Target, a Halobacterial output domain-containing protein: MSETVESQFTVRDIVNDDIWLKDLNRGLTVAVEATSPHYTAEIRQKISDLSTGDTITAELESQNQLRTIWVFDDVEVETEGTAHRATV

Starting nanobody, numbered sequentially along the chain: QVQLVESGGGSVQAGGSLRLSCAASGSISSFNIVGWFRQAPGKEREGVAALNLWLGKTYYANSVKGRFTVSLDNAKNTVYLQMNSLKPEDTALYYCAAVLSVDDSDSSSPRRYYWGQGTQVTVSA

Predicted structure:
Amino acid sequence: MSETVESQFTVRDIVNDDIWLKDLNRGLTVAVEATSPHYTAEIRQKISDLSTGDTITAELESQNQLRTIWVFDDVEVETEGTAHRATV
Amino acid sequence: QVQLVESGGGSVQAGGSLRLSCAASGSISSFNIVGWFRQAPGKEREGVAALNLWLGKTYYANSVKGRFTVSLDNAKNTVYLQMNSLKPEDTALYYCAAVLSVDDSDSSSPRRYYWGQGTQVTVSA
């Protein structure tokens, strides 16, 4: 049975196939899959637009019994991080 | 670097109980998830139980629900797996694993898992 979690996060790192999010409500990080066969084109585009330092609202869904594999059901950038603004 | 050391394995007859321990060298507050995995000879490694500190919840493989309990002692930096009603099919090398909460000024490539070396559990019929 899957489980869903909605929260606000900061994008802490994007490395290999992992997007590391710090949960601003719970204070710990979670790794989310950067690619998945379950992603729609819309979700893939939103994921490709993420950068370290962004603050996001996201809905995450677990993909296994131990709840150690997570994917985005939805994601929206609320505040762009310093990396985005450095080019301005 | 986190080091994880398992102990408490051994041989037991079916229906018996064992308690595995996983001592961590770093603060447990650095963990996002800590859990137990097992591998029997000729089989793939499988997840057994996880304590998800991010969510404050525990999760179990269906094959062990109701028989196994994972727990944490923060003061001792130790995670336990209580195994009751053991069956021969529980025979395996049991590993502790952790996913750290990334908090990092020093890491550009965080690992998904840090692993212990394992402790053997053998359940005879």

The site is mostly β-strand. The binder's CDR2 meets a largely hydrophobic patch around target V5, L28 and W70, CDR3 lies across target W20 and T29, and framework residues touch target loop residue L66. All structures and binding changes here are computed, not measured.

## Trial 1: V99I

What is the predicted binding consequence of V99I?

Result: Improvement. This CDR3 position packs against target W20 before and after, and the extra carbon may fit the indole ring more snugly. Binder V102 also gains contact with target R12. The variant becomes the current lead.

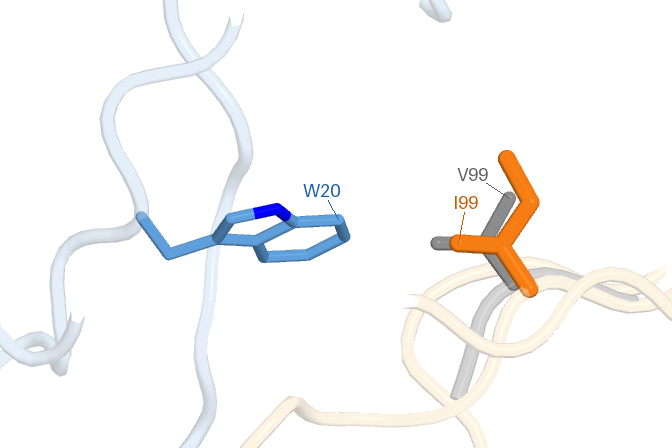
V99I beside target W20, with the old side chain gray, the new one orange and target residues blue. Each close-up shows one of several predicted models, with close polar atoms joined by dashes; only those that persist from model to model count as bonds in the text.

## Trial 2: W54V

Would W54V make the binder better?

Result: Probably not; it looks far worse. In CDR2, W54 packs against target V5, F9, R26, L28, V30, L60 and W70 and hydrogen-bonds to D23. The variant cannot be placed reliably, plausibly because valine has neither the bulk nor the hydrogen-bond donor.

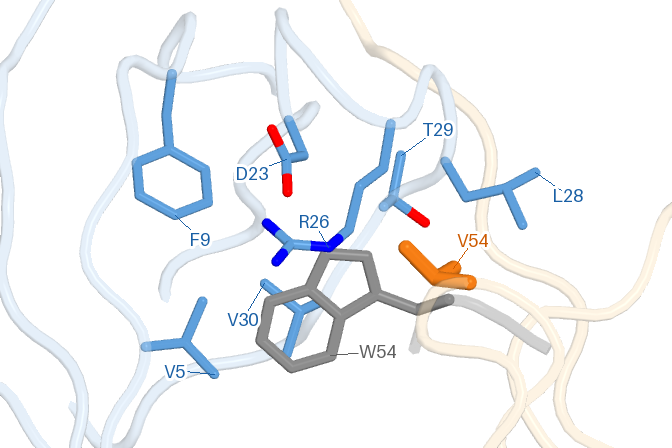
W54V laid onto the earlier pose, near target V5, D23 and L28.

## Trial 3: N32Q/Y59Q/L100G

How is N32Q/Y59Q/L100G predicted to affect binding?

Result: Greatly reduced binding. In the current lead, N32 in CDR1 hydrogen-bonds to the target's T29 backbone, Y59 in CDR2 contacts target E3, L66 and R67, and L100 in CDR3 grazes target W20. No dependable pose emerges, and no single mutation can be blamed.

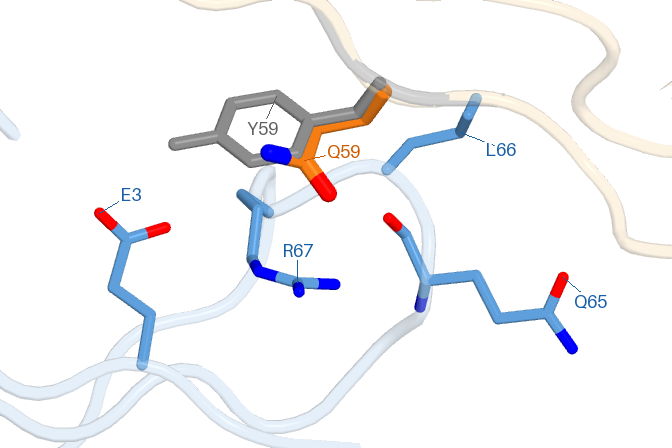
Y59Q laid onto the earlier pose, near target E3, L66 and R67.

## Trial 4: P110S

Does P110S reduce predicted affinity?

Result: No, it seems steady. This CDR3 position trades packing on target V15 for a backbone hydrogen bond to target N16. Binder Y113 gains a bond to target T68 while V102 loses R12, so the changes may cancel. The current lead stays.

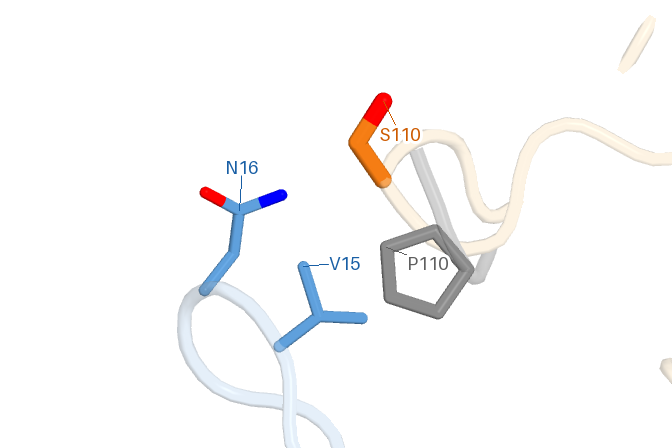
P110S near target V15 and N16, with the old binder laid onto the new pose.

## Trial 5: S101N/V102I/Y113F

What verdict describes the predicted effect of S101N/V102I/Y113F?

Result: Improvement. In CDR3, N101 gives up serine's hydrogen bond to target T29 and only brushes L28 and T29. I102 keeps valine's packing on target R12, W20 and T29 and adds a backbone bond to T29. F113 packs on target T68, where tyrosine had no stable contact. The credit cannot be divided here, and all three enter the current lead.

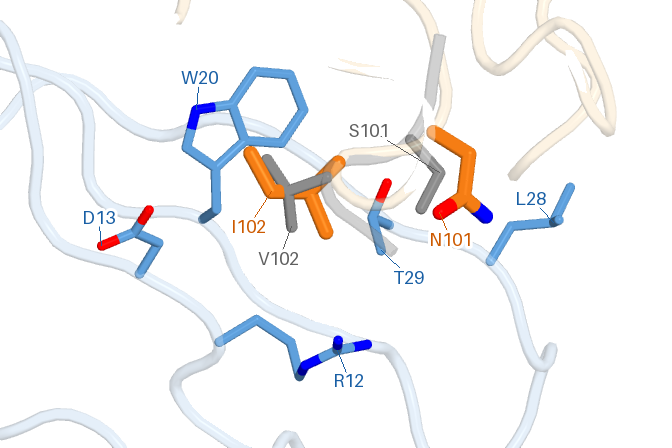
V102I and S101N near target R12, W20, L28 and T29.

## Trial 6: I33L/L55Y/R112N

Would I33L/L55Y/R112N improve the binder?

Result: Probably not; it looks much worse, with no trustworthy pose. In the current lead, I33 (CDR1) packs on target T68, L55 (CDR2) on V5, R26 and W70, and R112 (CDR3) forms salt bridges with D18 and E33. Lost charge or crowding by tyrosine could each contribute.

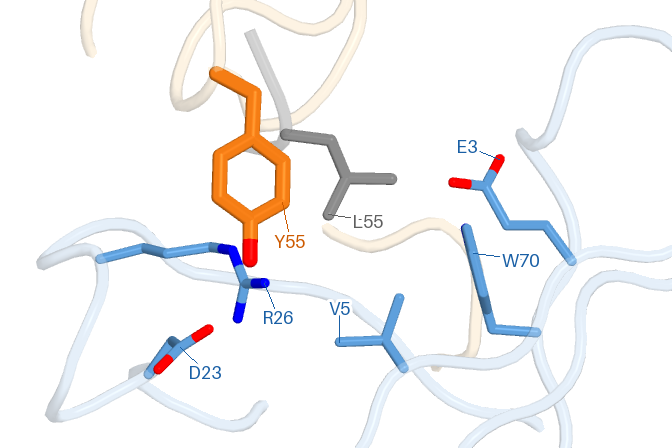
L55Y laid onto the earlier pose, near target V5, R26 and W70.

## Trial 7: N32H/Y59Q/I102P

What does N32H/Y59Q/I102P do to predicted binding?

Result: Sharply reduced binding. H32 keeps the bond to the target's T29 backbone, and Q59 loses target E3 but bonds to R67. P102, lacking a backbone NH, loses target R12 and the backbone bond to T29. That lost bond is a plausible cause, though it is not isolated.

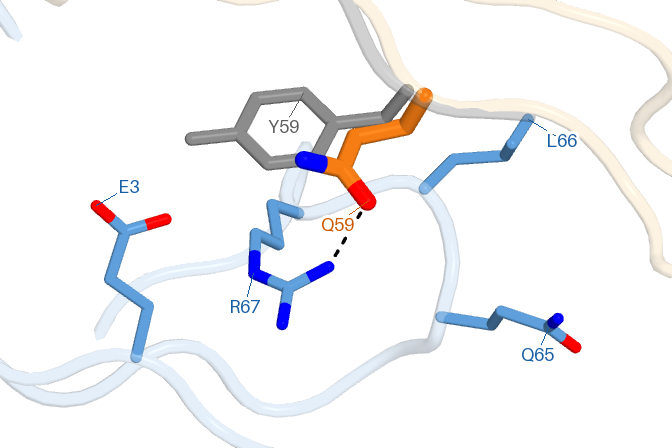
Y59Q near target E3, Q65, L66 and R67.

## Trial 8: N32S

Does N32S lower the binder's predicted affinity?

Result: No, it seems to increase. Serine keeps the hydrogen bond to the target's T29 backbone but sheds asparagine's packing there. Binder L100 and N101 gain hydrogen bonds to T29, and P110 reaches target W20. The smaller side chain may let CDR3 settle against the strand. This becomes the current lead.

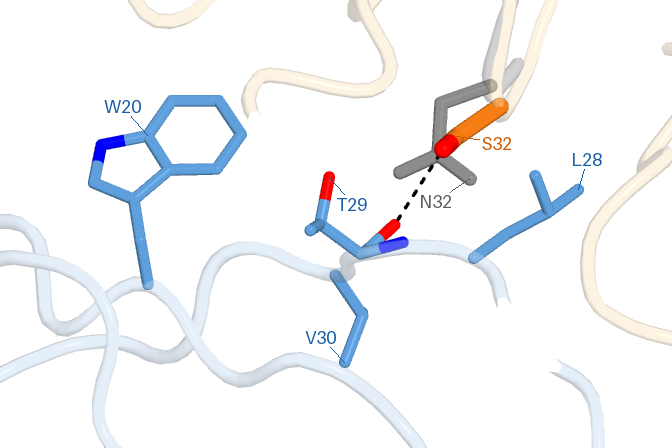
N32S near target W20, L28, T29 and V30.

## Trial 9: N101R

What is the expected binding consequence of N101R?

Result: Decline, and a large one. Arginine packs on target L28 and T29 but loses asparagine's hydrogen bonds to T29. Binder L100 also loses its bond to T29, and I102 its packing there, suggesting that the long side chain unsettles this stretch of CDR3.

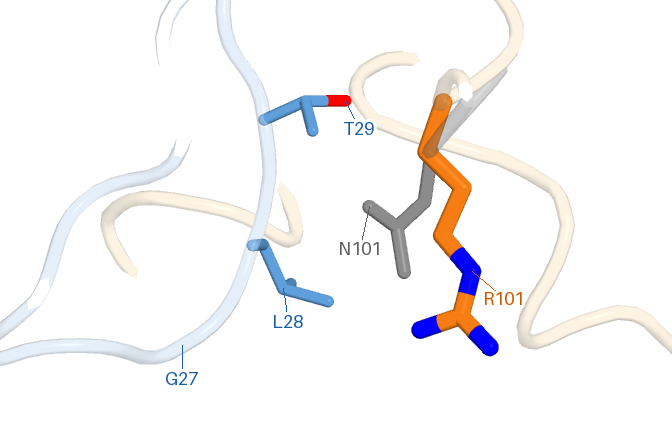
N101R near target G27, L28 and T29.

## Trial 10: W54L/I102H/D103Y

Would W54L/I102H/D103Y make a better binder?

Result: Probably not; it looks far worse and has no reliable placement. The mutations remove W54's ring from the hydrophobic patch, I102's aliphatic contact with target W20, and the charge that pairs D103 in CDR3 with target R12 and K22. Given trial 2, losing tryptophan may be enough.

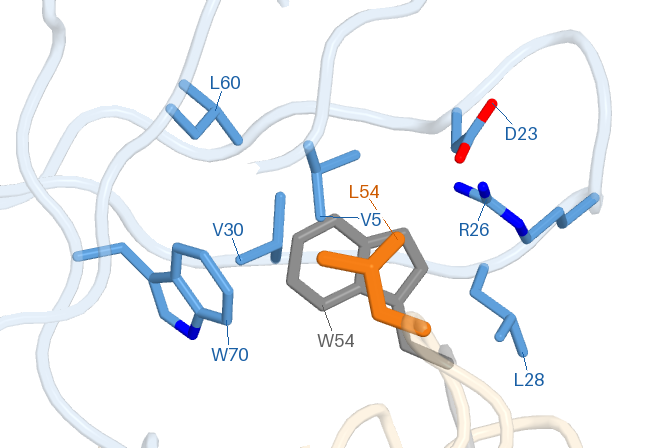
W54L near target V5, D23, L28 and W70.

## Trial 11: L55T/L100A/R112K

What is the predicted consequence of L55T/L100A/R112K for binding?

Result: Greatly reduced binding, without a credible pose. Threonine offers target V5 and W70 less hydrophobic surface, alanine shortens a residue whose backbone bonds to target T29, and lysine keeps the charge but may bridge target D18 and E33 less well. Their effects cannot be separated.

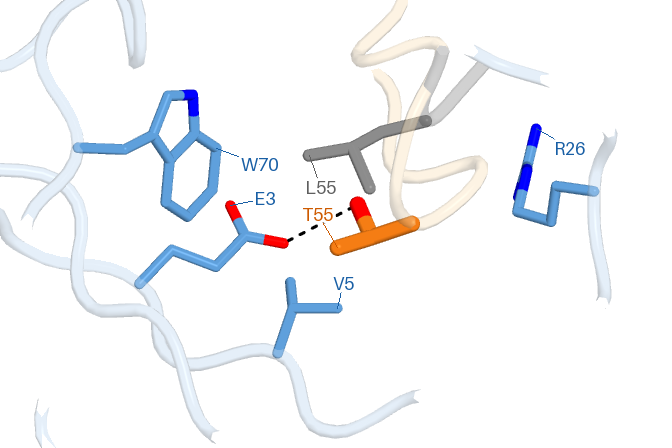
L55T near target E3, V5, R26 and W70.

## Trial 12: P110L

Does P110L weaken predicted affinity?

Result: No, it appears unchanged. Leucine keeps proline's packing on target V15 and W20 and adds a backbone bond to N16. As with serine, that bond brings no evident gain, so the position seems permissive. Proline stays.

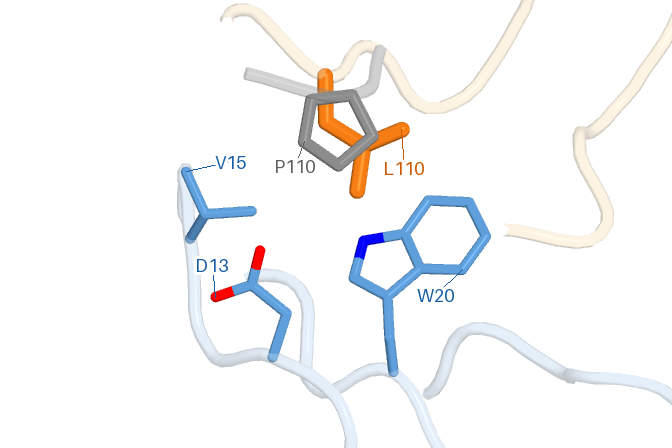
P110L near target D13, V15 and W20.

## Trial 13: I102V

What binding change is predicted for I102V?

Result: None. Valine keeps the packing on target W20 and T29 and the backbone bond to T29, although binder W54 loses target F9. Either β-branched residue seems to suit this spot, and I102 is retained.

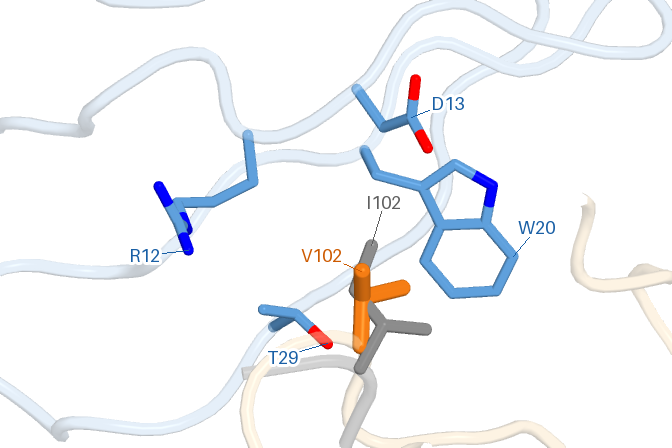
I102V near target R12, W20 and T29.

## Trial 14: I99P

Would I99P make the binder better?

Result: Probably not; it looks much worse. Proline still touches target W20, but binder L100 loses its bond to target T29, and framework F37 and CDR2 A50 lose target L66. Despite a new backbone bond from binder Y60 to target Q65, the constrained backbone probably seats the binder less well.

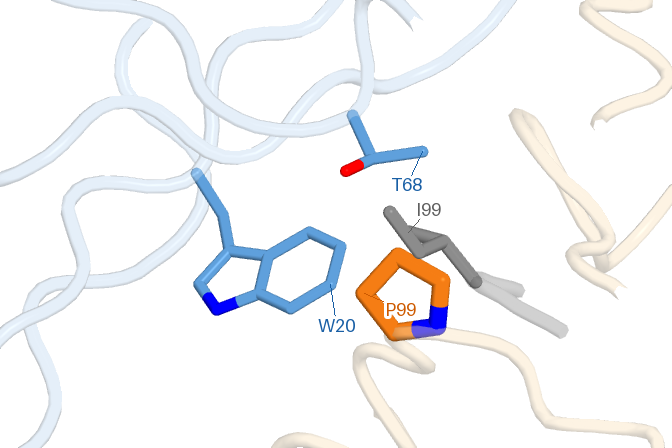
I99P near target W20 and T68.

## Trial 15: Y59F

How is Y59F expected to affect binding?

Result: Essentially unaltered binding. Phenylalanine loses the hydrogen bond and packing with target E3 but still lies against L66 and R67. The hydroxyl therefore appears dispensable. The current lead keeps tyrosine.

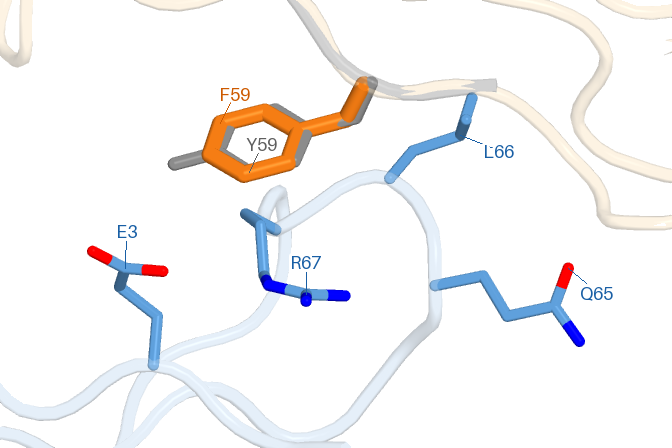
Y59F near target E3, L66 and R67.

## Trial 16: S32Y/R112G/F113L

Does S32Y/R112G/F113L reduce predicted affinity?

Result: Yes, it seems to fall steeply. Y32 trades the bond to target T29 for one to the A31 backbone and packs on W20 and V30, while binder I99 loses W20 and L100 loses T29. G112 and L113 make no lasting contact, though binder R111 takes over a salt bridge to target D18. Both crowding and lost contacts may contribute.

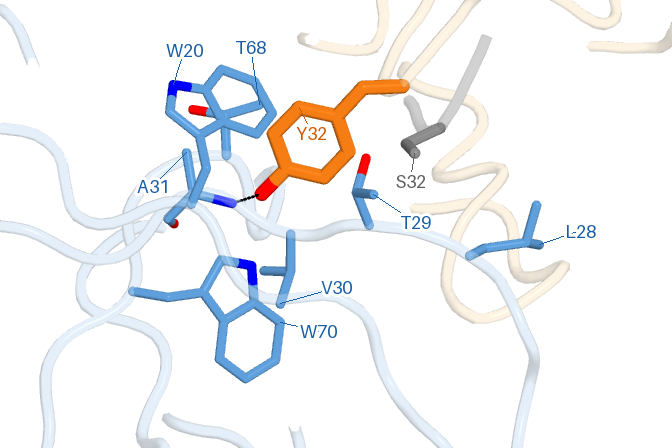
S32Y near target W20, T29, V30 and A31.

## Trial 17: F113Y

What verdict sums up the predicted effect of F113Y on binding?

Result: None. Tyrosine only skims target T68, where phenylalanine packs, and binder I102 regains target R12. F113 stays. With reversals at both 102 and 113 neutral, S101N may explain trial 5's gain, but it is never tested alone.

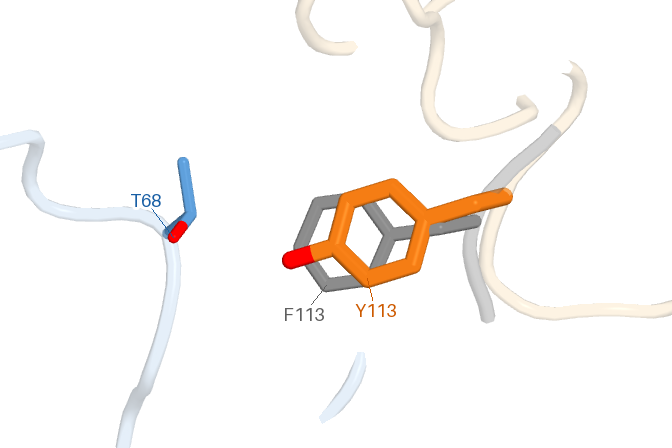
F113Y beside target T68.

## Trial 18: D103T

Would D103T improve the binder?

Result: Probably not; it looks unchanged. Threonine loses the salt bridges to target R12 and K22, but neighbouring binder D104 pairs with R12, which may compensate. The current lead stands.

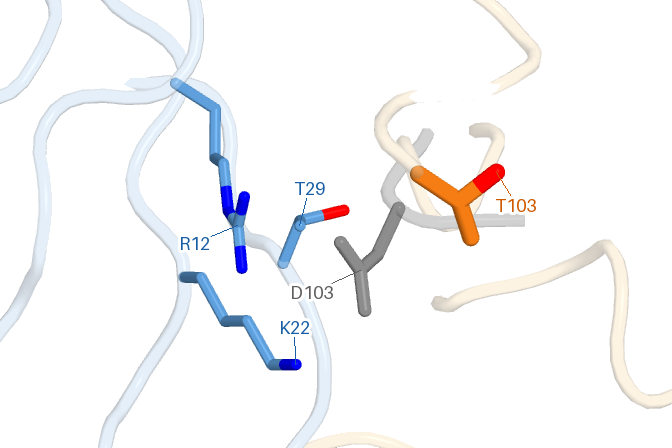
D103T near target R12, K22 and T29.

## What the target wants

The best design carries N32S/V99I/S101N/V102I/Y113F. It has a confidently modelled interface and is predicted to bind far better than the starting nanobody.

Final sequence: QVQLVESGGGSVQAGGSLRLSCAASGSISSFSIVGWFRQAPGKEREGVAALNLWLGKTYYANSVKGRFTVSLDNAKNTVYLQMNSLKPEDTALYYCAAILNIDDSDSSSPRRFYWGQGTQVTVSA

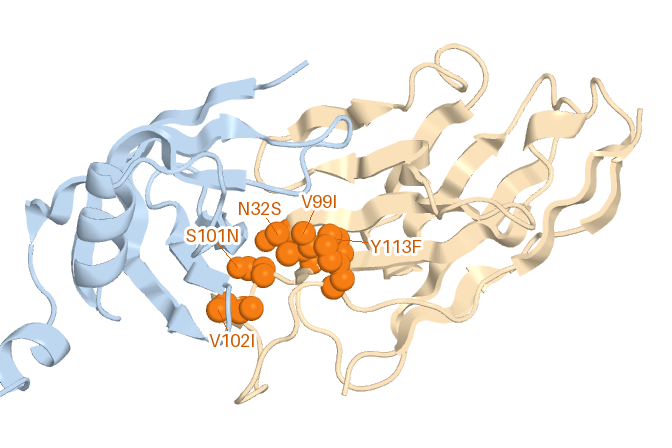
The final complex, with the target pale blue, the binder pale orange and changed side chains as orange spheres.

The predictions favor tryptophan at binder position 54, covering the hydrophobic patch and bonding to target D23. They also favor close hydrogen bonding around target T29, with a small serine at binder 32, asparagine at 101, and backbone bonds from 100 and 102. Target W20 is well served by isoleucine at 99 and isoleucine or valine at 102.

Binder L55, against target V5 and W70, and R112, paired with target D18 and E33, look worth keeping, although they change only in combinations. Phenylalanine and tyrosine both suit binder 59 and 113, position 110 accepts proline, serine or leucine, and 103 tolerates threonine with D104 beside it.

The predictions argue against shrinking W54, or placing proline at 99 or arginine at 101. Less certainly, they also disfavor bulky residues at 32, glutamine at 59 and proline at 102.